User: The target is a universal stress protein from Intrasporangiaceae.

Target sequence: MIITSPSPPQTPSVRPVAPPEVVAGIVNDGSAAVVAQAAVRLARELGGRVRFVQVLPDGLDDHERADAEAATFGAALRALHGRPRVQATFEAPPGDARELLVRRSRLAMALVVGQDKPGEGAQHGVAAYCQANSGCRVLVVPAPDGR

Starting minibinder: MSFRLKVNIDPRGDSSSDDPTDIIVEVLRLFLRFRRLFRRLRRRRRRRRRIEIKIKVGGGLLYVEIEVDSDDGTVTVTLSFAGVTITLTFR

This is the structural model for those sequences.
């Protein structure tokens, strides 16, 4: 075996490294807390940050939308408590949040979403859409309660 | 055209205080419910407006600041409590 000498100088690492990012798709349907908690736990393990994207159902009036936005933000804020500190952003986009989730996933280490509900959600569910289209690993968080 | 919220958890936060999360959420809910009114005010008046609200919560103050930029219609809401600062941006 012939080993070449290290004629080229070693390359120092000079590229800036953005923190790893975990994207979380959160819905005001009882799953927001467990999804947010899972995303924050993963970001802590990676030494990274969380990007929360709210997914709203169609047809909400202004009051219902405000209530859903506030509730999902509350779940995200509660999940961020504790150590080590995790930086986060929260997006509540107009239009189809699932497309935004997929777009954000292309630069993320993981995309965290809740399990789709049987019935209506199964046809156009967030988890199914993300699993089909994501640019990164998708973690699907099981529903917190039985029925 | 997207609504965006940046959340920075300041390490100077007072962990010995009561958790202000519920108060912050209720204040946010009020402003989100009335965001249509803010859009009407912007449309009638083309000027920057600032509204400051102070609420005493347990052992601290909750500061709420609303700024309306009449040039591009941006509404910015800033909430501050115990080292937690939250900025909401509407377009």
């Amino acid at each position: 075996m012939i080993i070449t000498s290290p004629s080229p100088p070693q390359t120092p690492s000079v590229r800036p490294v953005a923190p790893p990012e975990v994207v979380a798709g959160i819905v005001n349907d009882g799953s927001a807390a467990v999804v947010a908690q899972a995303a924050v736990r993963l970001a802590r393990e990676l030494g990274g940050r969380v990007r929360f994207v709210q997914v709203l159902p169609d047809g909400l009036d202004d009051h219902e939308r405000a209530d859903a936005e506030a509730a999902t933000f509350g779940a995200a804020l509660r999940a961020l408590h504790g150590r080590p500190r995790v930086q986060a952003t929260f997006e509540a986009p107009p239009g189809d949040a699932r497309e935004l989730l997929v777009r954000r996933s292309r630069l993320a280490m993981a995309l965290v979403v809740g399990q789709d509900k049987p019935g209506e959600g199964a046809q156009h569910g967030v988890a199914a859409y993300c699993q089909a289209n994501s640019g990164c690993r998708v973690l699907v968080v099981p529903a917190p309660d039985g029925r | 055209m997207s609504f965006r919220l940046k959340v920075n958890i300041d390490p100077r936060g007072d962990s010995s205080s009561d958790d202000p999360t519920d108060i912050i959420v209720e204040v946010l809910r009020l402003f989100l419910r009335f965001r249509r009114l803010f859009r009407r005010l912007r449309r009638r008046r083309r000027r920057r407006r600032r509204i400051e609200i102070k609420i005493k919560v347990g052992g601290g103050l909750l500061y709420v600041e609303i700024e309306v930029d009449s040039d591009d219609g941006t509404v910015t809401v800033t909430l501050s409590f115990a080292g937690v600062t939250i900025t909401l941006t509407f377009r």

All structures and binding effects here are predictions from modelled interfaces, not measurements. What does the binder replacement D19E do?

Model: Predicted binding is stronger, and this design becomes the parent, the one that further replacements build on. In the binder's first helix, D19 rests against the target's H81, whereas the longer glutamate has no steady partner. The pose shifts, however, bringing binder F3 against target E69 and F90, and binder I9 against target L80. The gain probably comes from this repositioning.

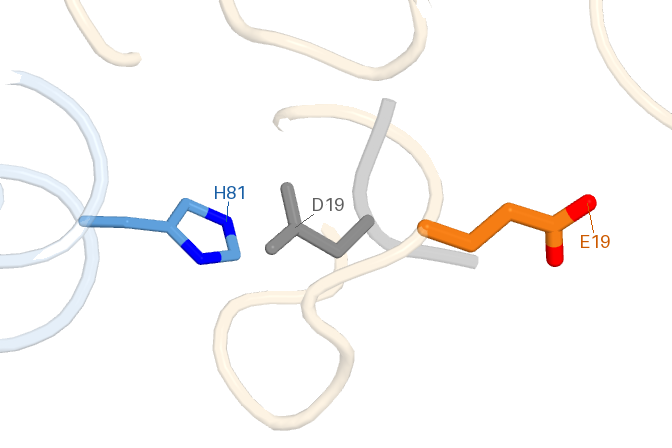
D19E near target H81, with the old side chain in gray, the new one in orange and the target in blue. Dashes in these pictures mark polar contacts in a single prediction; only those that persist from model to model count as bonds in the text.

User: What about R29Q?

Model: This is expected to be a much weaker binder, so the parent stays. R29, on the same helix, lies against target D67 and A70 and forms a salt bridge with D67. Glutamine is shorter and neutral, and the design has no reliable bound arrangement. Arginine's charge, its reach or both seem to matter here.

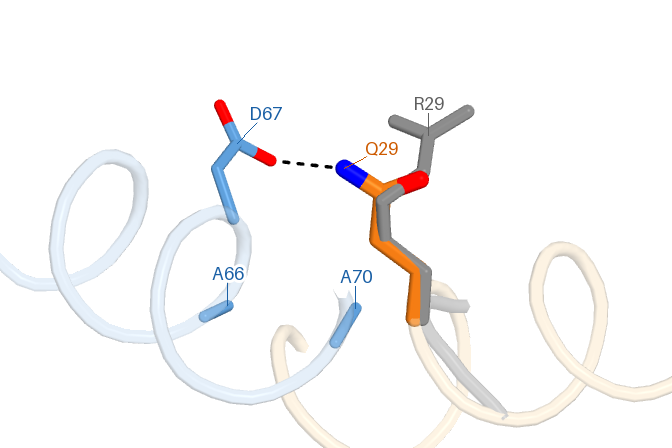
R29Q with target A66, D67 and A70.

User: How does A82L+L88I fare?

Model: It brings a large predicted loss and is dropped. Neither A82, in a binder loop, nor L88, in its fifth strand, touches the target consistently, yet the variant cannot be placed with confidence. The contacts do not explain this result, and either replacement could be responsible.

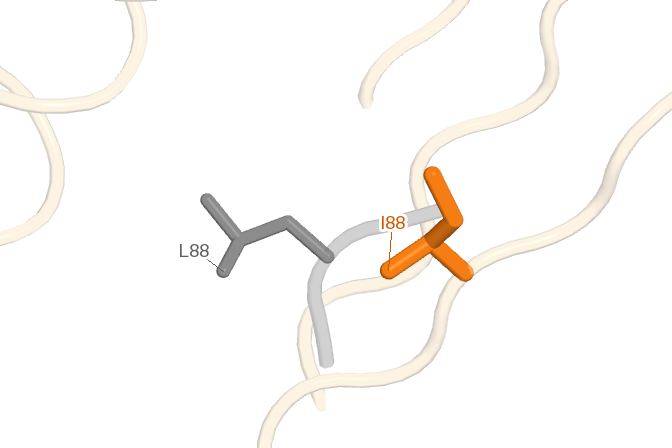
L88I overlaid on the parent's pose, with no target residue close enough to draw.

User: What happens with T21L+R36F?

Model: The pair gives a predicted gain, and both helix replacements are carried forward. Binder T21 touches target L77 and R78, and leucine keeps both while also reaching H81. A larger nonpolar side chain plausibly covers this patch better. R36F gives up a salt bridge to target D62 without finding a new partner.

Elsewhere, binder R33 trades its salt bridge with target D67 for a hydrogen bond to H63. Binder D14 loses a backbone hydrogen bond to target H81, and binder V84 loosens against target L77. L21 looks the likelier source of the gain, but its effect is not isolated.

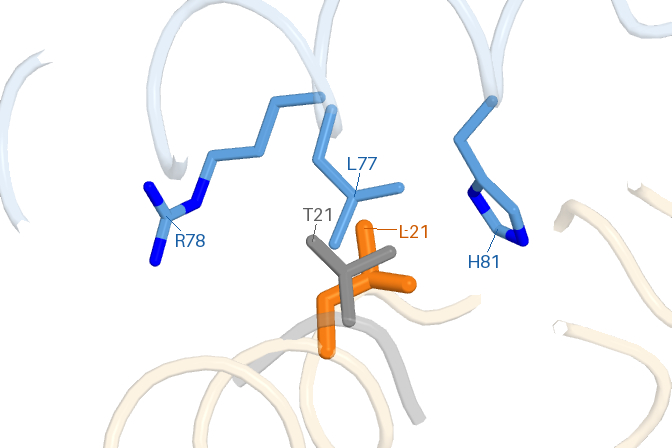
T21L with target L77, R78 and H81.

User: And I9L+D22H?

Model: Predicted binding is much weaker, and neither is kept. I9, in the binder's first strand, fits against target L80, H81 and P84, while leucine, the same size but branched differently, retains only L80. On the binder's helix, D22H turns a salt bridge with target R78 into a glancing contact. A salt bridge between binder R4 and target E91 also disappears. Poorer shape matching and lost charge pairing could both contribute.

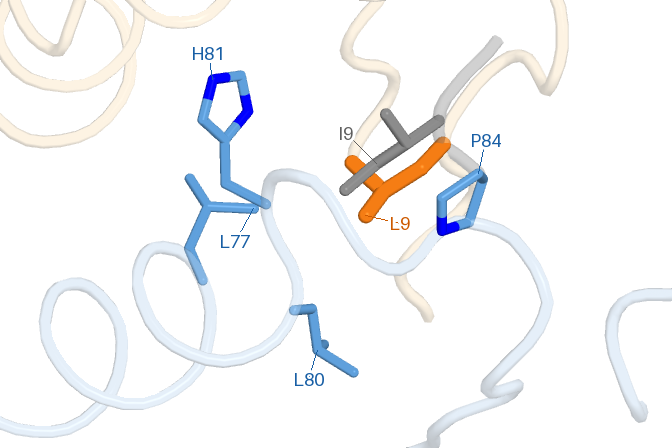
I9L with target L77, L80, H81 and P84.

User: What does R47E+V84I do?

Model: It is expected to be a stronger binder and becomes the parent. Binder position 47 lies in a loop and has no lasting target contact with either charge. In the fifth strand, V84 grazes target L77, and the slightly larger isoleucine brushes H81 as well. That may help, but such light contacts do not clearly account for the gain.

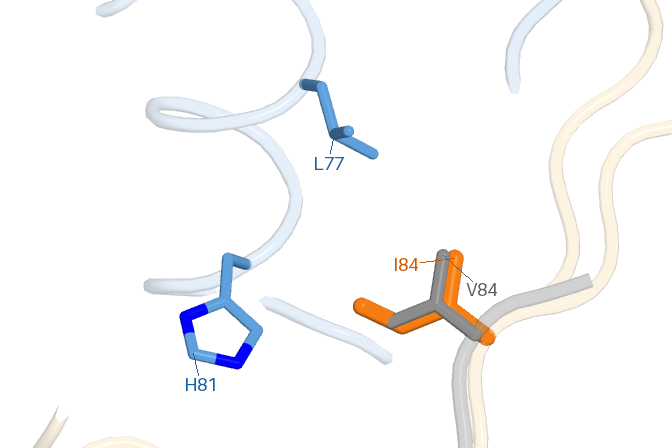
V84I with target L77 and H81.

User: How about L21Y+I84S?

Model: The predicted loss is large, so the parent is unchanged. Tyrosine at binder position 21 keeps target L77 and H81 but loses R78, and the small, polar serine gives up I84's light contacts. Binder S15 gains a backbone hydrogen bond to target H81, and binder I86 reaches target L77. However, the first strand loses packing, with V7 leaving target F73 and I9 leaving target L80 and H81. The bulky ring may disturb the neighbouring fit, though serine could share the blame.

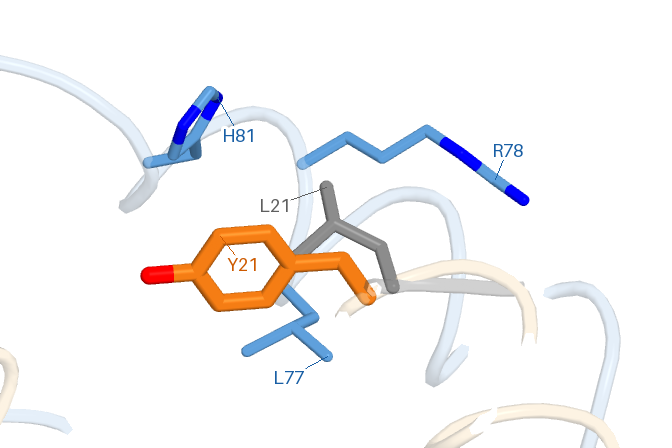
L21Y with target L77, R78 and H81.

User: What is the effect of T89L?

Model: Predicted binding is weaker, and threonine stays. Binder position 89, in the fifth strand, has no steady contact with the target before or after, so the interface offers no direct explanation.

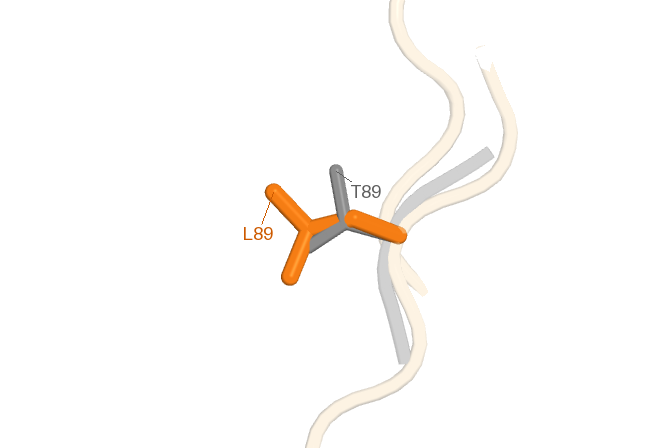
Binder T89L, with no target residue near enough to show.

User: And S17G+L32V?

Model: This design is expected to bind much more weakly and is set aside. In the parent, loop residue S17 only skims target H81, while helix residue L32 sits against target A66 and E69. The variant has no dependable pose. Valine is shorter and less suited to helices than leucine, and glycine makes a loop more flexible, so either could contribute.

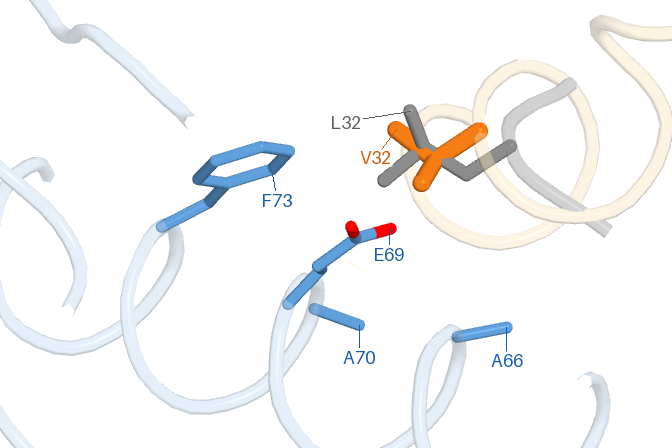
L32V with target A66, E69, A70 and F73.

User: What does L32A do alone?

Model: It causes a large predicted loss, so L32 remains. Again the binder cannot be confidently positioned. Alanine suits helices well, which points to the missing side-chain bulk as the problem. Leucine probably supplies the reach needed to cover target A66 and the nonpolar part of E69.

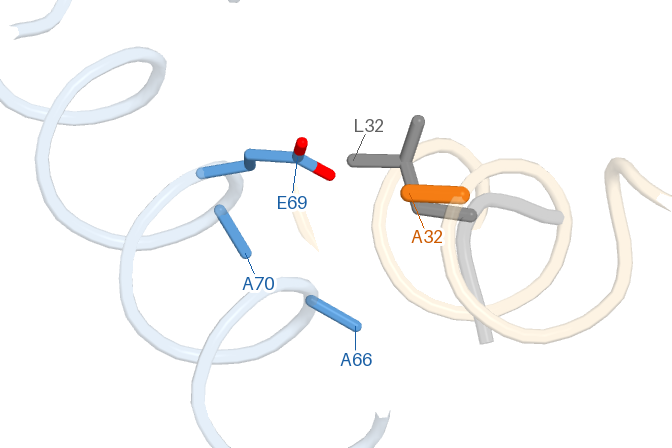
L32A with target A66, E69 and A70.

User: How does L5F+R35K compare with the parent?

Model: Predicted binding is far weaker, and the pair is discarded. At binder position 5, in the first strand, phenylalanine keeps leucine's contacts with target F73 and F90 and the backbone hydrogen bond to F90. On the helix, K35 keeps arginine's salt bridge to target E69 and remains near the like-charged target R65. The ring might fit less comfortably between the target's aromatics, but the unchanged partners leave the loss unexplained.

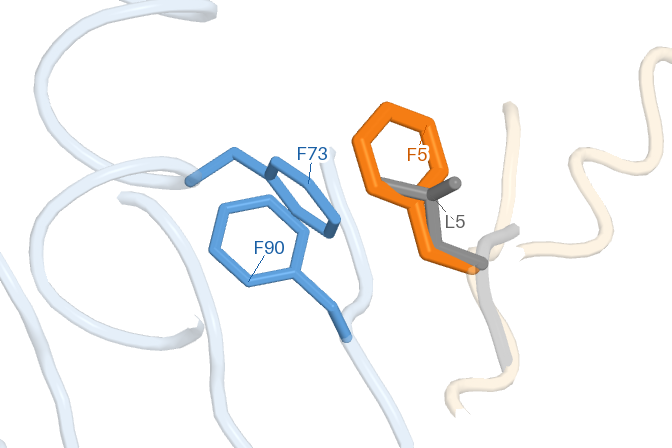
L5F with target F73 and F90.

User: What about I9E+V25A?

Model: A much weaker binder is expected, and the parent stands. No trustworthy pose emerges. I9E puts a charge where isoleucine meets the largely nonpolar patch of target L80, H81 and P84, and V25A trims the helix side chain that covers target A70. Both plausibly erode hydrophobic packing, though their effects cannot be separated.

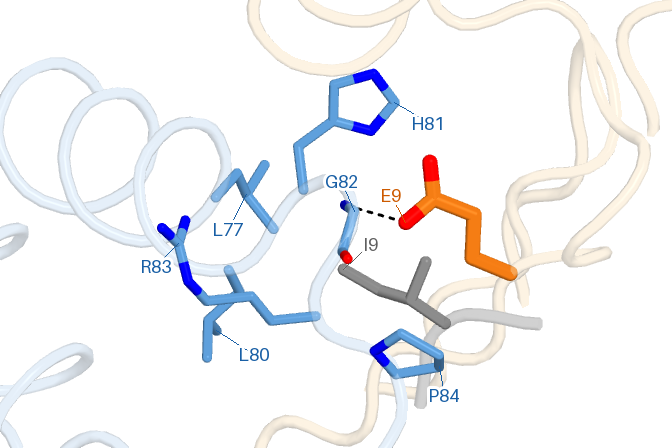
I9E with target L77, L80, H81, G82, R83 and P84.

User: What happens with L21W+I86M?

Model: There is a large predicted loss, so neither is retained. Tryptophan touches target L77 and H81 and hydrogen bonds to H81, but lacks leucine's contact with R78. In the binder's fifth strand, methionine keeps I86's contact with target F73 and adds L80 and A88. Meanwhile the pose shifts, and binder F3 comes away from target E69, F90 and A92. The local additions appear to cost more elsewhere than they provide.

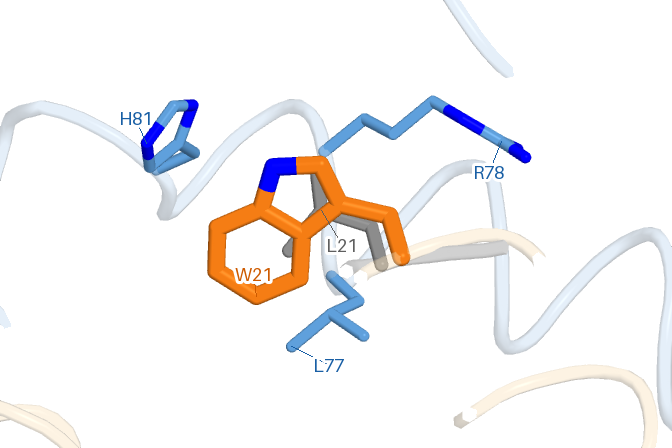
L21W with target L77, R78 and H81.

User: And R4Y+L32A?

Model: Predicted binding is weaker, and the parent is kept. In the binder's first strand, R4 sits near the like-charged target R51. Tyrosine instead hydrogen bonds to target E91 and lies along E91, A92, P93 and P94. Binder A32 holds on to target A66 but loses E69.

The pose also moves. Binder L5 gains a contact with target E69 and a backbone hydrogen bond with A92, but binder F3 loses target E69, F90 and A92, and binder K6 approaches the positive target R51. The loss is smaller than with L32A alone, suggesting that R4Y partly compensates.

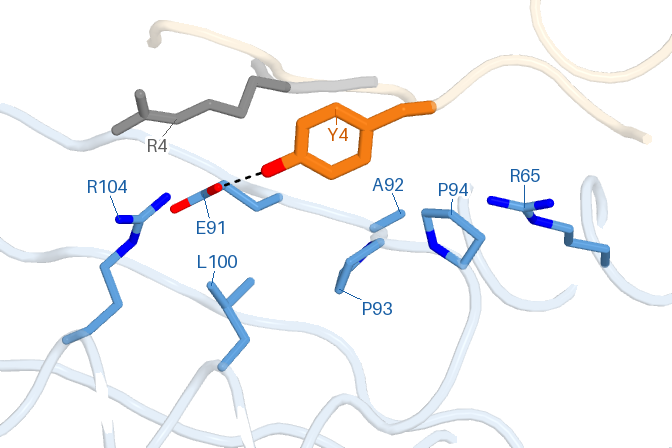
R4Y, with the parent overlaid on the new pose, near target R65, E91, A92, P93, P94, L100 and R104.

User: What does R4I+L5I do?

Model: It yields a predicted gain and becomes the parent. Isoleucine at binder position 4 removes the positive charge near target R51 and rests on target T89. Binder I5 preserves the contacts with target F73 and F90, including the backbone hydrogen bond to F90. Relief of repulsion is a plausible cause, and isoleucine's preference for strands may help at both positions, but neither replacement can be credited alone.

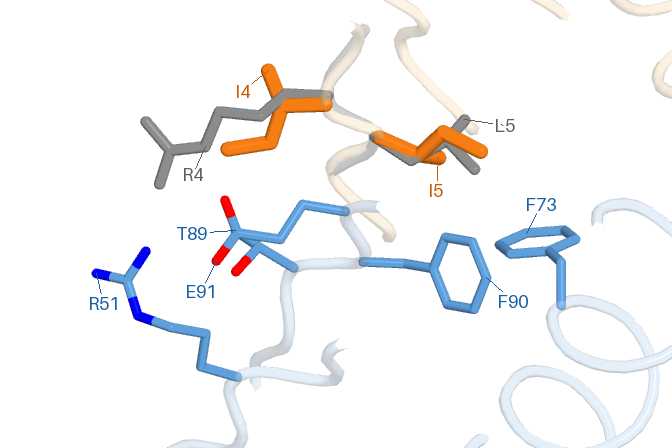
R4I+L5I with target R51, F73, T89, F90 and E91.

User: How about V57L+T85N?

Model: Predicted binding is essentially unchanged, so the parent stays. These positions, in the binder's second and fifth strands, make no consistent target contact in either design, which fits the neutral outcome.

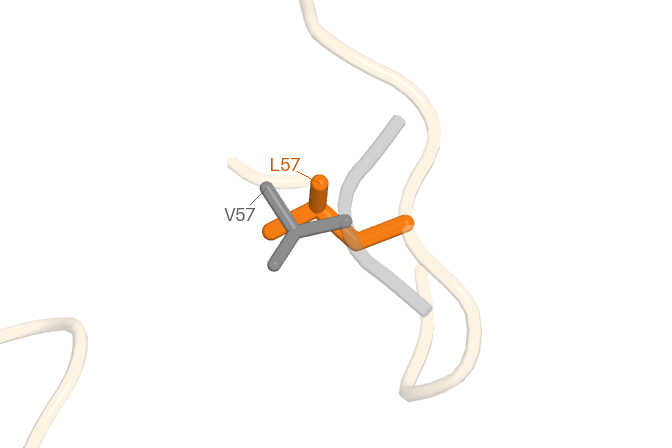
V57L, with no target residue within drawing range.

User: What is the effect of P11L+L32D?

Model: Binding is predicted to be much weaker, and both are rejected. In the parent, loop residue P11 leans on target R85, and binder L32 on target A66 and E69. The variant has no well-defined placement. Aspartate is short and would bring a negative charge near target E69, while removing proline may loosen the loop. The result agrees with the other losses on replacing L32, although P11L may add to it.

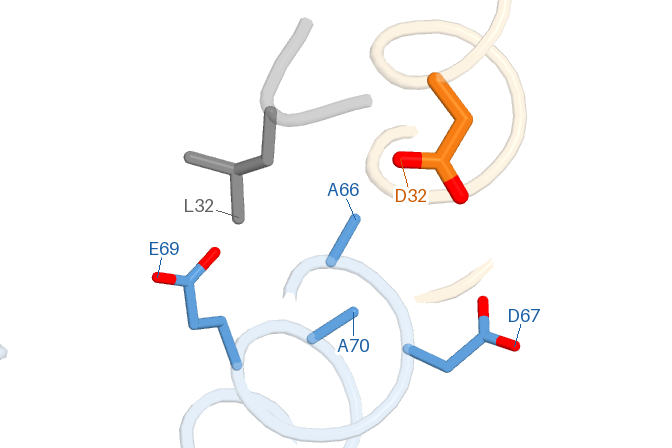
L32D overlaid on the parent's pose, with target A66, D67, E69 and A70.

User: And L21I+I84Q?

Model: This is expected to be a far weaker binder and is not carried forward. Binder I21 still touches target L77, R78 and H81, but Q84 loses isoleucine's faint contacts, and binder I9 slips off target H81 and P84. Binder F3 gains a backbone hydrogen bond with target A92, and binder R33 swaps its hydrogen bond to target H63 for a salt bridge with D67. The loosening around I9 may explain the loss, whether it stems from altered branching at 21 or polarity at 84.

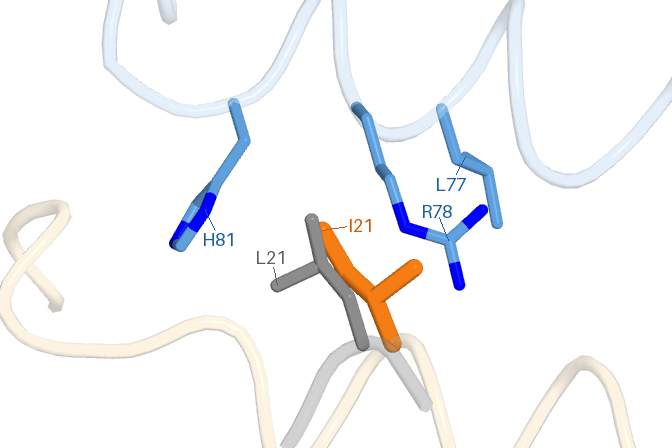
L21I with target L77, R78 and H81.

User: Which design is best overall?

Model: It is the one carrying R4I+L5I+D19E+T21L+R36F+R47E+V84I. Its predicted binding is much stronger than that of the starting design, and its interface is modelled with confidence.

Final sequence: MSFIIKVNIDPRGDSSSDEPLDIIVEVLRLFLRFRFLFRRLRRRRRERRRIEIKIKVGGGLLYVEIEVDSDDGTVTVTLSFAGITITLTFR

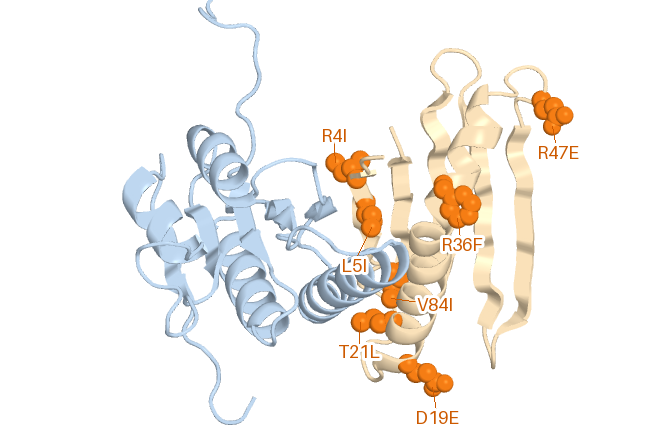
The final complex, with the target in pale blue, the binder in pale orange and side chains that differ from the start as orange spheres.

User: What does this target want from a binder?

Model: The predictions favor a binder strand that pairs with the target's strand, alongside a helix that lies against the target's helical surface. Binder I5 and V7 form backbone hydrogen bonds with target F90 and A88, respectively. Together with binder F3, I9, L28 and I86, they cover the nonpolar surface around target F73, L80 and F90. Position 4 appears better uncharged, given the nearby target R51.

On the binder's helix, the favored pattern is leucine at 21 against target L77, R78 and H81, valine at 25 against target A70, and leucine at 32 against target A66 and E69. Charged residues complete it, with binder D22, R29 and R35 pairing with target R78, D67 and E69. Single replacements support R29 and L32 most directly, while the other preferences rest on contacts or paired replacements.

The predictions argue against shortening L32 or exchanging R29 for glutamine. More tentatively, they disfavor aromatic rings at binder positions 5 and 21, charge at 9 and polar residues at 84. Even swaps between leucine and isoleucine deserve care, and added local contacts may not help if the binder's first strand loses its fit.